# An antibody Fv against a Bacteriovoracaceae CoA-binding protein

This site on a CoA-binding protein from Bacteriovoracaceae posed a mixed chemical problem. Nonpolar side chains on its helices and strands lay among prolines, glycines and charged residues, so an antibody had to cover greasy surface while accommodating the polar groups around it.

Target sequence: MKVVVFGYSENPERYSNMAANLLHDYKHEVVTINPRQEEELKKINTTFHTLTLYVNPQISDKYQDLLLSSKPKRVIFNPGTENPALEKKFEAQGAEVVIGCTLVMLRTQQFD

Starting Fv: VH: EVQLQQSGPELVQPGASVKISCKTSGYSILSFFMHWVKQSHGKSLEWIGGIYASFDLLSYKQSFKDKATLTVDKSSSTAYMELNSLTSEDSAVYYCATEEHGYWGQGTLVTVSA VL: DILLTQSPAILSVSPGERVSFSCRASQSVEKFLHWFQQRINGSPRLLIEYVKYRASGIPSRFSGSGSGTDFTLTINSVESEDIADYYCQQILGTTATFGSGTKLEIK

This is the structural model for those sequences.
Amino acid sequence: MKVVVFGYSENPERYSNMAANLLHDYKHEVVTINPRQEEELKKINTTFHTLTLYVNPQISDKYQDLLLSSKPKRVIFNPGTENPALEKKFEAQGAEVVIGCTLVMLRTQQFD
Amino acid sequence: EVQLQQSGPELVQPGASVKISCKTSGYSILSFFMHWVKQSHGKSLEWIGGIYASFDLLSYKQSFKDKATLTVDKSSSTAYMELNSLTSEDSAVYYCATEEHGYWGQGTLVTVSA
Amino acid sequence: DILLTQSPAILSVSPGERVSFSCRASQSVEKFLHWFQQRINGSPRLLIEYVKYRASGIPSRFSGSGSGTDFTLTINSVESEDIADYYCQQILGTTATFGSGTKLEIK
Repeated sequence: MKVVVFGYSENPERYSNMAANLLHDYKHEVVTINPRQEEELKKINTTFHTLTLYVNPQISDKYQDLLLSSKPKRVIFNPGTENPALEKKFEAQGAEVVIGCTLVMLRTQQFD
Repeated sequence: EVQLQQSGPELVQPGASVKISCKTSGYSILSFFMHWVKQSHGKSLEWIGGIYASFDLLSYKQSFKDKATLTVDKSSSTAYMELNSLTSEDSAVYYCATEEHGYWGQGTLVTVSA
Repeated sequence: DILLTQSPAILSVSPGERVSFSCRASQSVEKFLHWFQQRINGSPRLLIEYVKYRASGIPSRFSGSGSGTDFTLTINSVESEDIADYYCQQILGTTATFGSGTKLEIK
């Protein structure tokens, strides 16, 4: 499936980097977005299935309109990214909201 | 900062049960595949099982399948392990640990009096 | 169950020496292998994730390598604070296994 990794880092020791690599190894199409580079935000203007968040709540609040307008089928809130207000807004759109770790979901076959 | 705070030491008689708690703070317990680990004195680490509450996923090492019961109380962000039918072989330190980020509790000493 | 064999059981080295810990799996665990340190009276501490990625706050003298069935943890220059037991752990699928451990002693 097509997956957006929001909060991507080029640092290979960061979980968002590891997640993008493992998603690719499991044959998913991966779109990486580093929100610190604002030109990358336009990458979210594509049809995709899953949004996986690697940003703290202050950042996801800042970009919540962008994230909500992307209309993902599923949103994963990885450890440390929990945002109850945003979670409820995605649920109200009909998205599946997951509290969990993308890496562990892939490894345990809970991602598909 | 995430912390895993385990319940205090237990001194119990053979045949009894004990329930060890592991309270998470900082992150939601739903974020974690929680592992439980046994360490007898002077021995290696032994994986007991794990629980991933977001997915109702329970996994046990076969030798612990009838010994241990893992649960999560989402409202208190607390994981539990119950050990039944205790014998002296169950005397050990028991840890909870998250798979993600490698957070470990401080351990709970269980002593089964002979 | 996947068996992890750690060798040797005890490593005894001088400060400043390079030391390597071996972990061998009974079947491929791909890259799903972690390393832990446990000092006396302490809880285990995650050192290395997914074979080679240092956990947060772990000094650069620690590194990991390997794949499939053969894995190595290396300390480039041993320090006295590194006296501990070292464990590998496989996490392939929904179960996990720890190795038997290697004790590091400083001469």

All structures were computed, and each effect came from comparing modelled interfaces, not from measurement. Numbering is sequential along each chain and follows no antibody scheme. Binder residues carry VH or VL, and unprefixed residues belong to the target. Each variant was built on and compared with the parent, the best design up to that point.

## VH CDR-H1 and CDR-H2, and VL CDR-L2

The first variant combined VH Y27->L, where the tyrosine lay against P79 and G80, with VH S54->F, where the serine hydrogen-bonded to the I99 backbone. It was predicted to bind worse and was dropped. The model could not place it reliably. Losing either the ring or the hydroxyl could have been responsible.

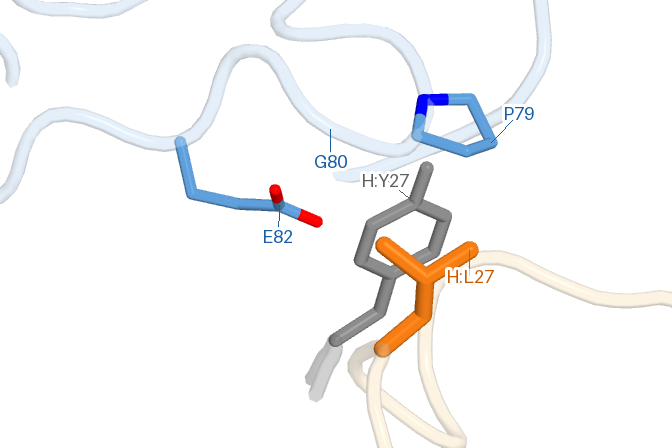
VH Y27->L beside target P79, G80 and E82, with the old side chain gray, the new one orange and target residues blue. The close-ups each come from a single predicted structure, whose polar contacts are dashed; the text goes by what most predictions agree on, which may be fewer bonds.

VL Y53->F removed the hydroxyl from a CDR-L2 ring resting on P12, E13 and M18. This variant was predicted to bind more tightly and became the parent. The phenylalanine kept all three contacts. The hydroxyl had made no hydrogen bond to the target, so a less polar ring probably suited the proline and methionine better.

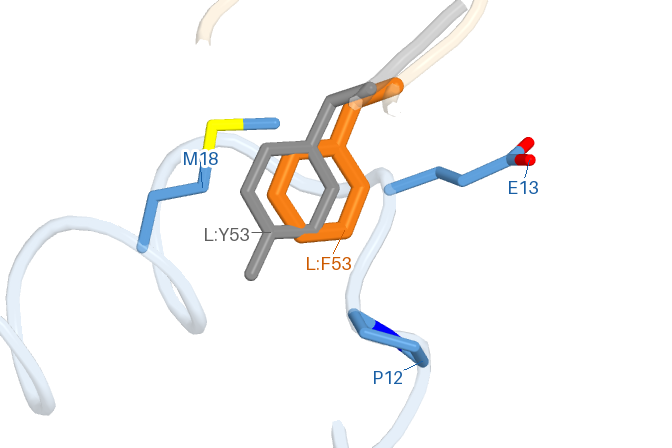
VL Y53->F with target P12, E13 and M18.

VH Y52->F made the same chemical change in CDR-H2, where the tyrosine hydrogen-bonded to the C101 backbone and leaned on V104. Predicted binding was far worse, and no dependable pose emerged. This hydroxyl had a partner, and its bond may have anchored the loop.

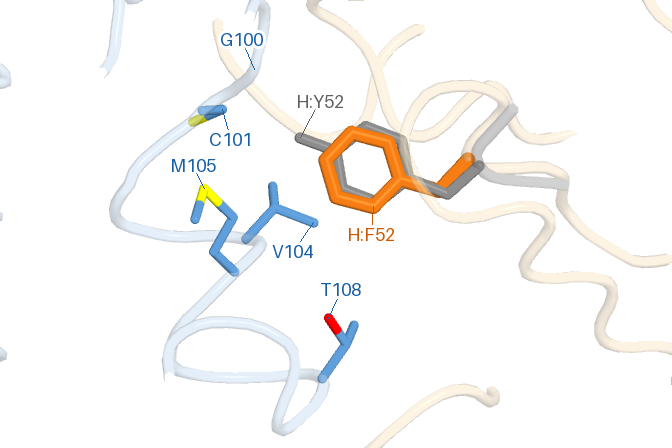
VH Y52->F near target G100, C101 and V104.

VH Y52->Q changed that tyrosine again, together with VH F33->H, whose phenyl ring covered V104 and T108. The pair was predicted to bind far more weakly, and its placement was uncertain. Both mutations put more polar groups beside V104, and glutamine was probably too short to replace the tyrosine's hydrogen bond.

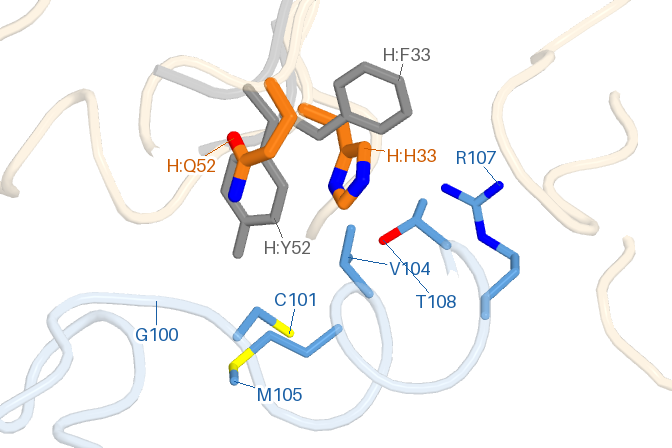
VH Y52->Q and VH F33->H, laid onto the parent's pose, with target C101, V104 and T108.

## Contacts along the target's helices and strands

VH L30->F enlarged a side chain touching I99, while VL K31->H replaced the lysine that formed a salt bridge with D25. The result was predicted to bind worse. VH F30 still met only I99, VL H31 merely grazed L22, and VL F32 lost its hold on L22. The missing salt bridge was a plausible cause, since histidine is shorter and mostly neutral, but neither mutation was tested alone.

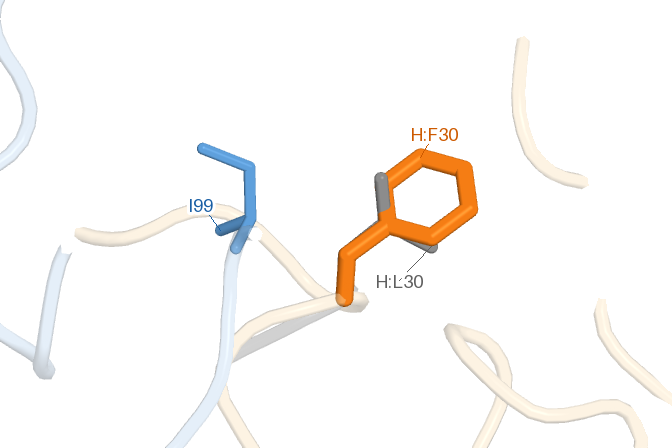
VH L30->F beside target I99.

Another variant paired VH F33->N, at the ring over V104 and T108, with VH H101->T, at a CDR-H3 histidine lying against Y15. Weaker binding was predicted. VH N33 only brushed V104, R107 and T108, VH T101 made no lasting contact, and the VL K31 salt bridge to D25 disappeared. The smaller side chains apparently left both surfaces poorly covered.

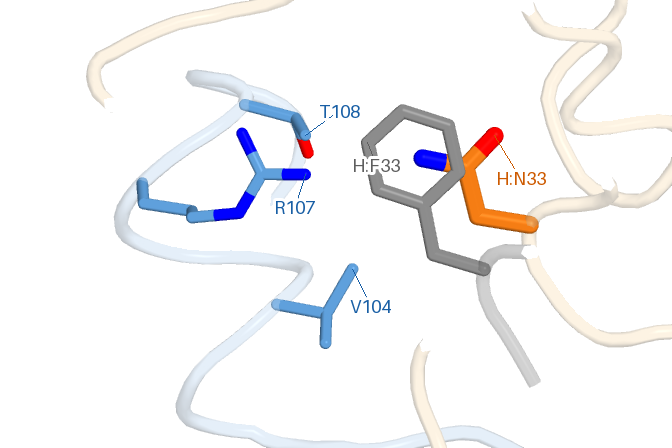
VH F33->N with target V104, R107 and T108.

VH Y52->W, at the tyrosine bonded to C101, came with VH F55->L, at a ring spanning V98, M105 and Q110. This combination was predicted to bind worse. The tryptophan touched G100, V104 and M105 but made no bond to C101, and the leucine reached only Q110. VL Y50 also left M18. Extra bulk at one position seemingly could not repay the lost bond and packing.

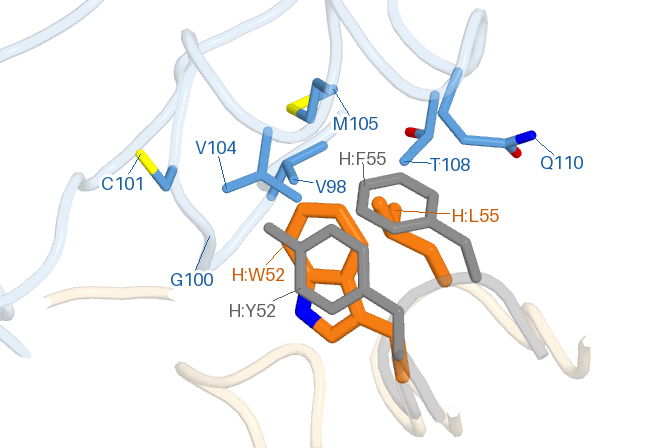
VH Y52->W and VH F55->L among target V98, C101, V104, M105 and Q110.

## Around target R107 and the P79 loop

VL F32->P replaced a ring that contacted L22 and R107, and VL G93->L altered a CDR-L3 glycine whose backbone hydrogen-bonded to R107. The variant was predicted to bind far worse, with no trustworthy pose. Proline removed the aromatic surface and restricted the backbone, while leucine may have disfavored a conformation open to glycine. Either could have disturbed the fit around R107.

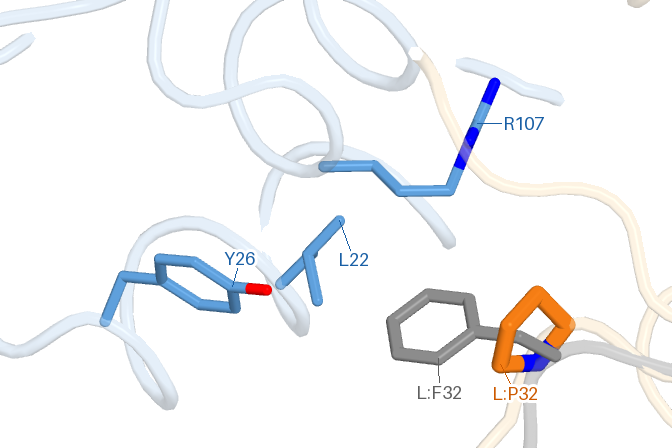
VL F32->P, laid onto the parent's pose, with target L22, Y26 and R107.

VH S31->D changed a CDR-H1 serine that touched P79 and hydrogen-bonded to E82. Binding was predicted to be far weaker. The aspartate still met P79 but set its negative charge next to E82, making repulsion the likely cause. VH L30 lost I99 and VL F53 lost E13, and small gains at M18 and R107 did not compensate.

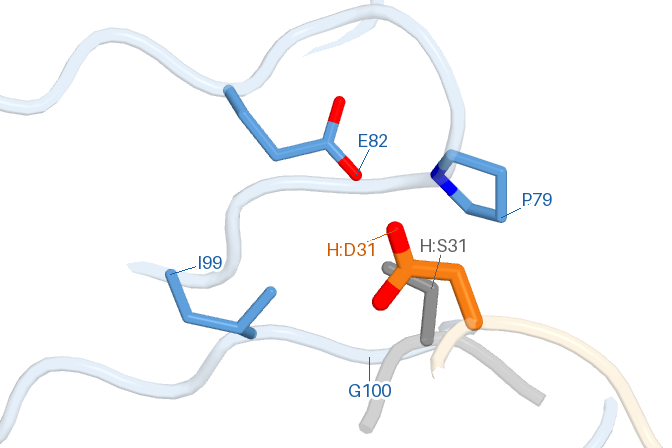
VH S31->D near target P79, E82 and I99.

VL R54->N replaced an arginine salt-bridged to E13. It was combined with VL I91->L, at a residue that lay against R107 and bonded to it through the backbone. The variant was predicted to bind better, and both mutations were carried forward. VL L91 kept both interactions, while VL N54 hardly reached E13. The contacts did not explain the gain, though they suggested that this salt bridge was dispensable.

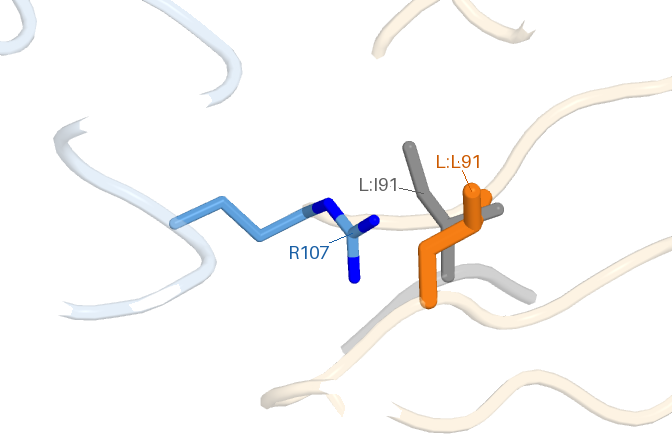
VL I91->L beside target R107.

## The rim of the interface

VH S28->N changed a serine that just grazed E82, and VL F53->L replaced the ring on P12, E13 and M18. Together they were predicted to bind far more weakly. Neither new residue held a contact, and VH L30 came away from I99. Leucine may have lacked the broad face this patch needed, although the VH mutation could also have contributed.

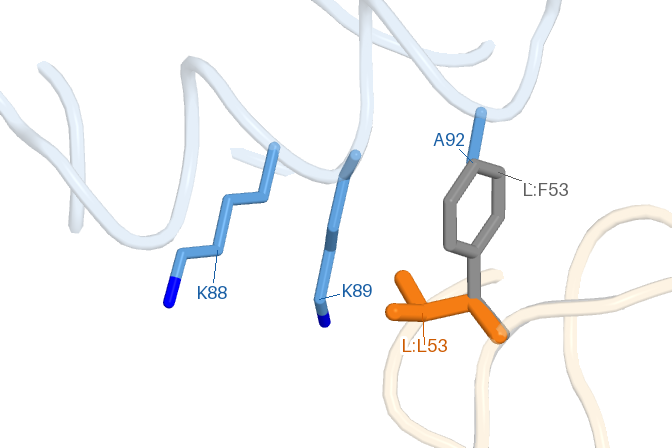
VL F53->L, with the parent laid onto the variant's pose and target K88, K89 and A92 drawn.

VL L92->V shortened a CDR-L3 residue with no consistent target contact. Predicted binding was essentially unchanged, and the parent was kept. The valine only skimmed R107, as might be expected of a side chain contributing little to the interface.

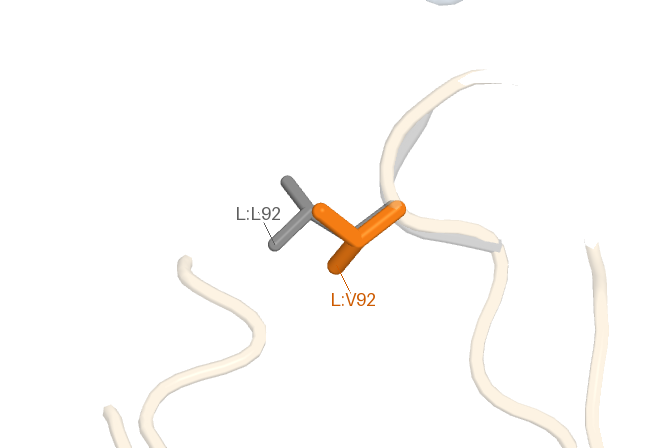
VL L92->V, with no target residue close enough to be drawn.

## VH CDR-H2 and CDR-H3

VH F55->L, at the ring across V98, M105 and Q110, was next combined with VH H101->F. In this parent, the histidine lay against Y15 and also made a backbone hydrogen bond with it. The variant was predicted to bind far worse and could not be docked with confidence. Leucine had covered less of its patch earlier, and phenylalanine may have fitted poorly beside Y15, but their shares were unresolved.

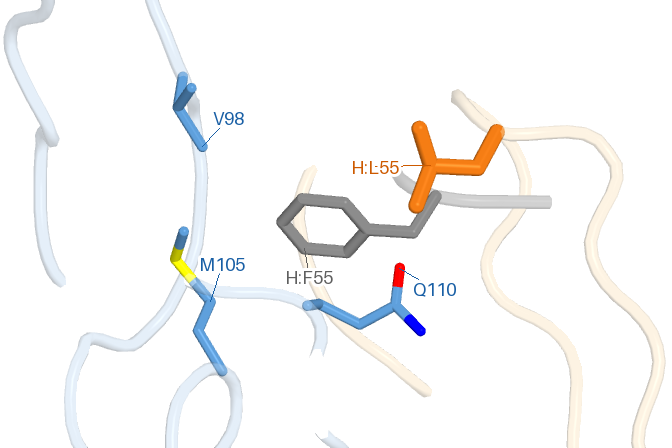
VH F55->L, laid onto the parent's pose, with target V98, M105 and Q110.

VH Y52->F was tried on the current parent, whose tyrosine still bonded to the C101 backbone and touched V104. Again it was predicted to bind far more weakly. This time a pose was obtained: the ring stayed on V104, the hydrogen bond was gone, and VL F53 lost E13. That strengthened the inference that the hydroxyl mattered.

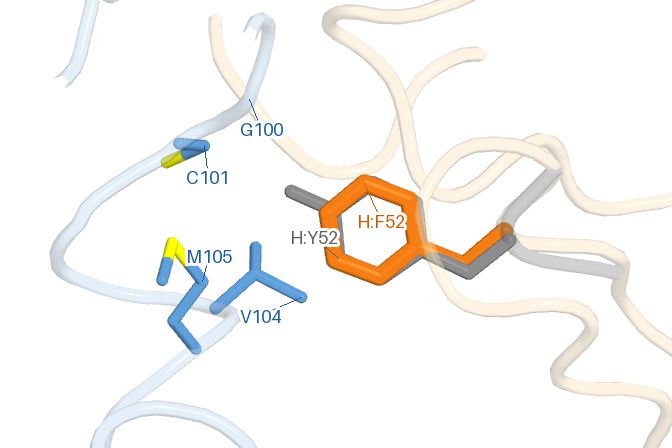
VH Y52->F with target G100, C101, V104 and M105.

## VH CDR-H1 and the VL loops

VH S31->F replaced the serine that touched P79 and bonded to E82, alongside VL L33->F, at a position with no stable target contact. The pair was predicted to bind more tightly and became the parent. VH F31 gave up the hydrogen bond but spread across N78, P79, E82, I99 and G100, while VL F33 remained out of contact. Broader packing without a repelling charge was the likely benefit, though an indirect effect of the VL mutation could not be excluded.

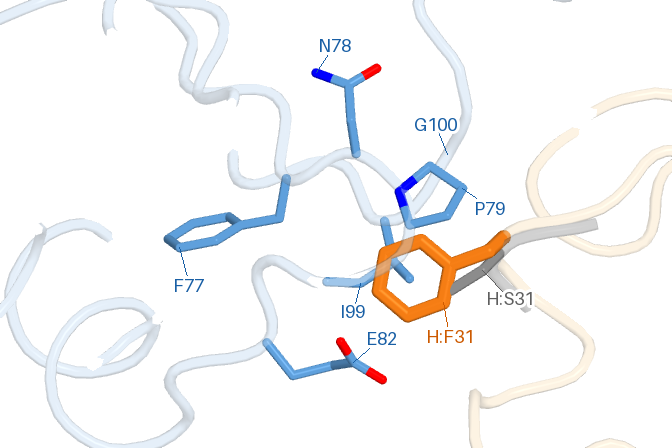
VH S31->F among target N78, P79, E82, I99 and G100.

VH H35->R and VL T95->E placed charges at two positions that only lightly touched R107. Far worse binding was predicted. VH R35 sat close to the like-charged R107, and VL E95 found no steady partner. VH E99 lost its packing on V104 and R107, VH E100 picked up V104, and VH L57 moved from T108 to Q110. Repulsion between the arginines probably unsettled this region.

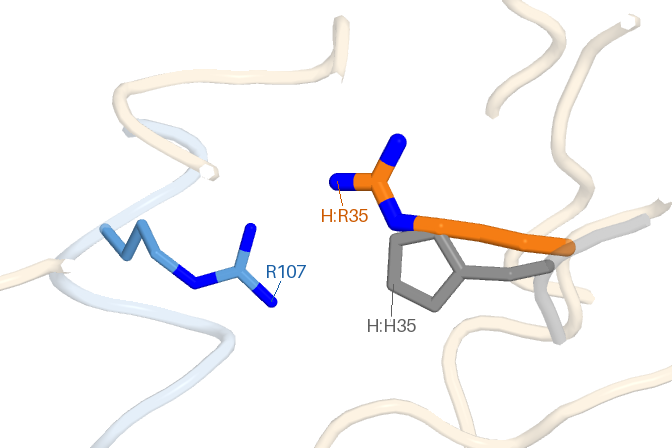
VH H35->R beside target R107.

## What the predictions favored at this site

The best design carried VH S31->F and VL L33->F, Y53->F, R54->N and I91->L. It was predicted to bind far better than the starting Fv, with a confidently modelled interface.

Final Fv: VH: EVQLQQSGPELVQPGASVKISCKTSGYSILFFFMHWVKQSHGKSLEWIGGIYASFDLLSYKQSFKDKATLTVDKSSSTAYMELNSLTSEDSAVYYCATEEHGYWGQGTLVTVSA VL: DILLTQSPAILSVSPGERVSFSCRASQSVEKFFHWFQQRINGSPRLLIEYVKFNASGIPSRFSGSGSGTDFTLTINSVESEDIADYYCQQLLGTTATFGSGTKLEIK

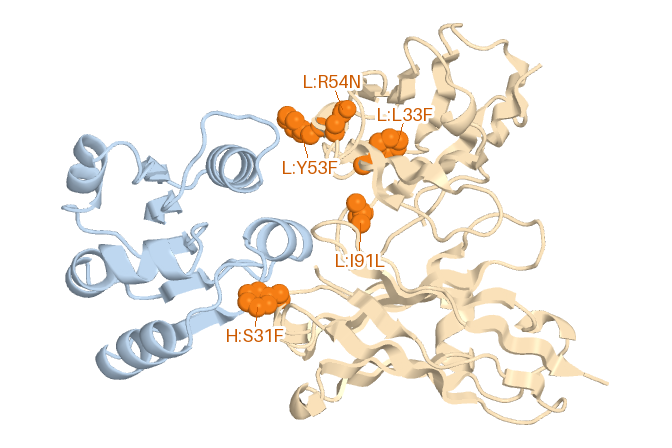
The final complex, with the target pale blue, the binder pale orange and side chains that differ from the start as orange spheres.

The predictions favored aromatic cover for the target's nonpolar patches: VH Y27 and VH F31 around P79, VH F33 over V104 and T108, VH F55 across V98 and M105, VL F32 on L22, and VL F53 on P12 and M18. Support for most of these came from paired mutations and was therefore less certain.

The clearest polar preference was the VH Y52 hydrogen bond to the C101 backbone, which no tested replacement reproduced. The best model also kept VH S54 bonded to I99, VH H101 against Y15, and VL K31 paired with D25. R107 was held by a salt bridge from VH E99 and by the backbones of VL L91 and VL G93.

The salt bridge to E13 and the side chain at VL position 92 appeared negotiable. The predictions argued against an acid beside E82, a base beside R107, shrinking the contact rings, and removing a hydroxyl bonded to the target's backbone.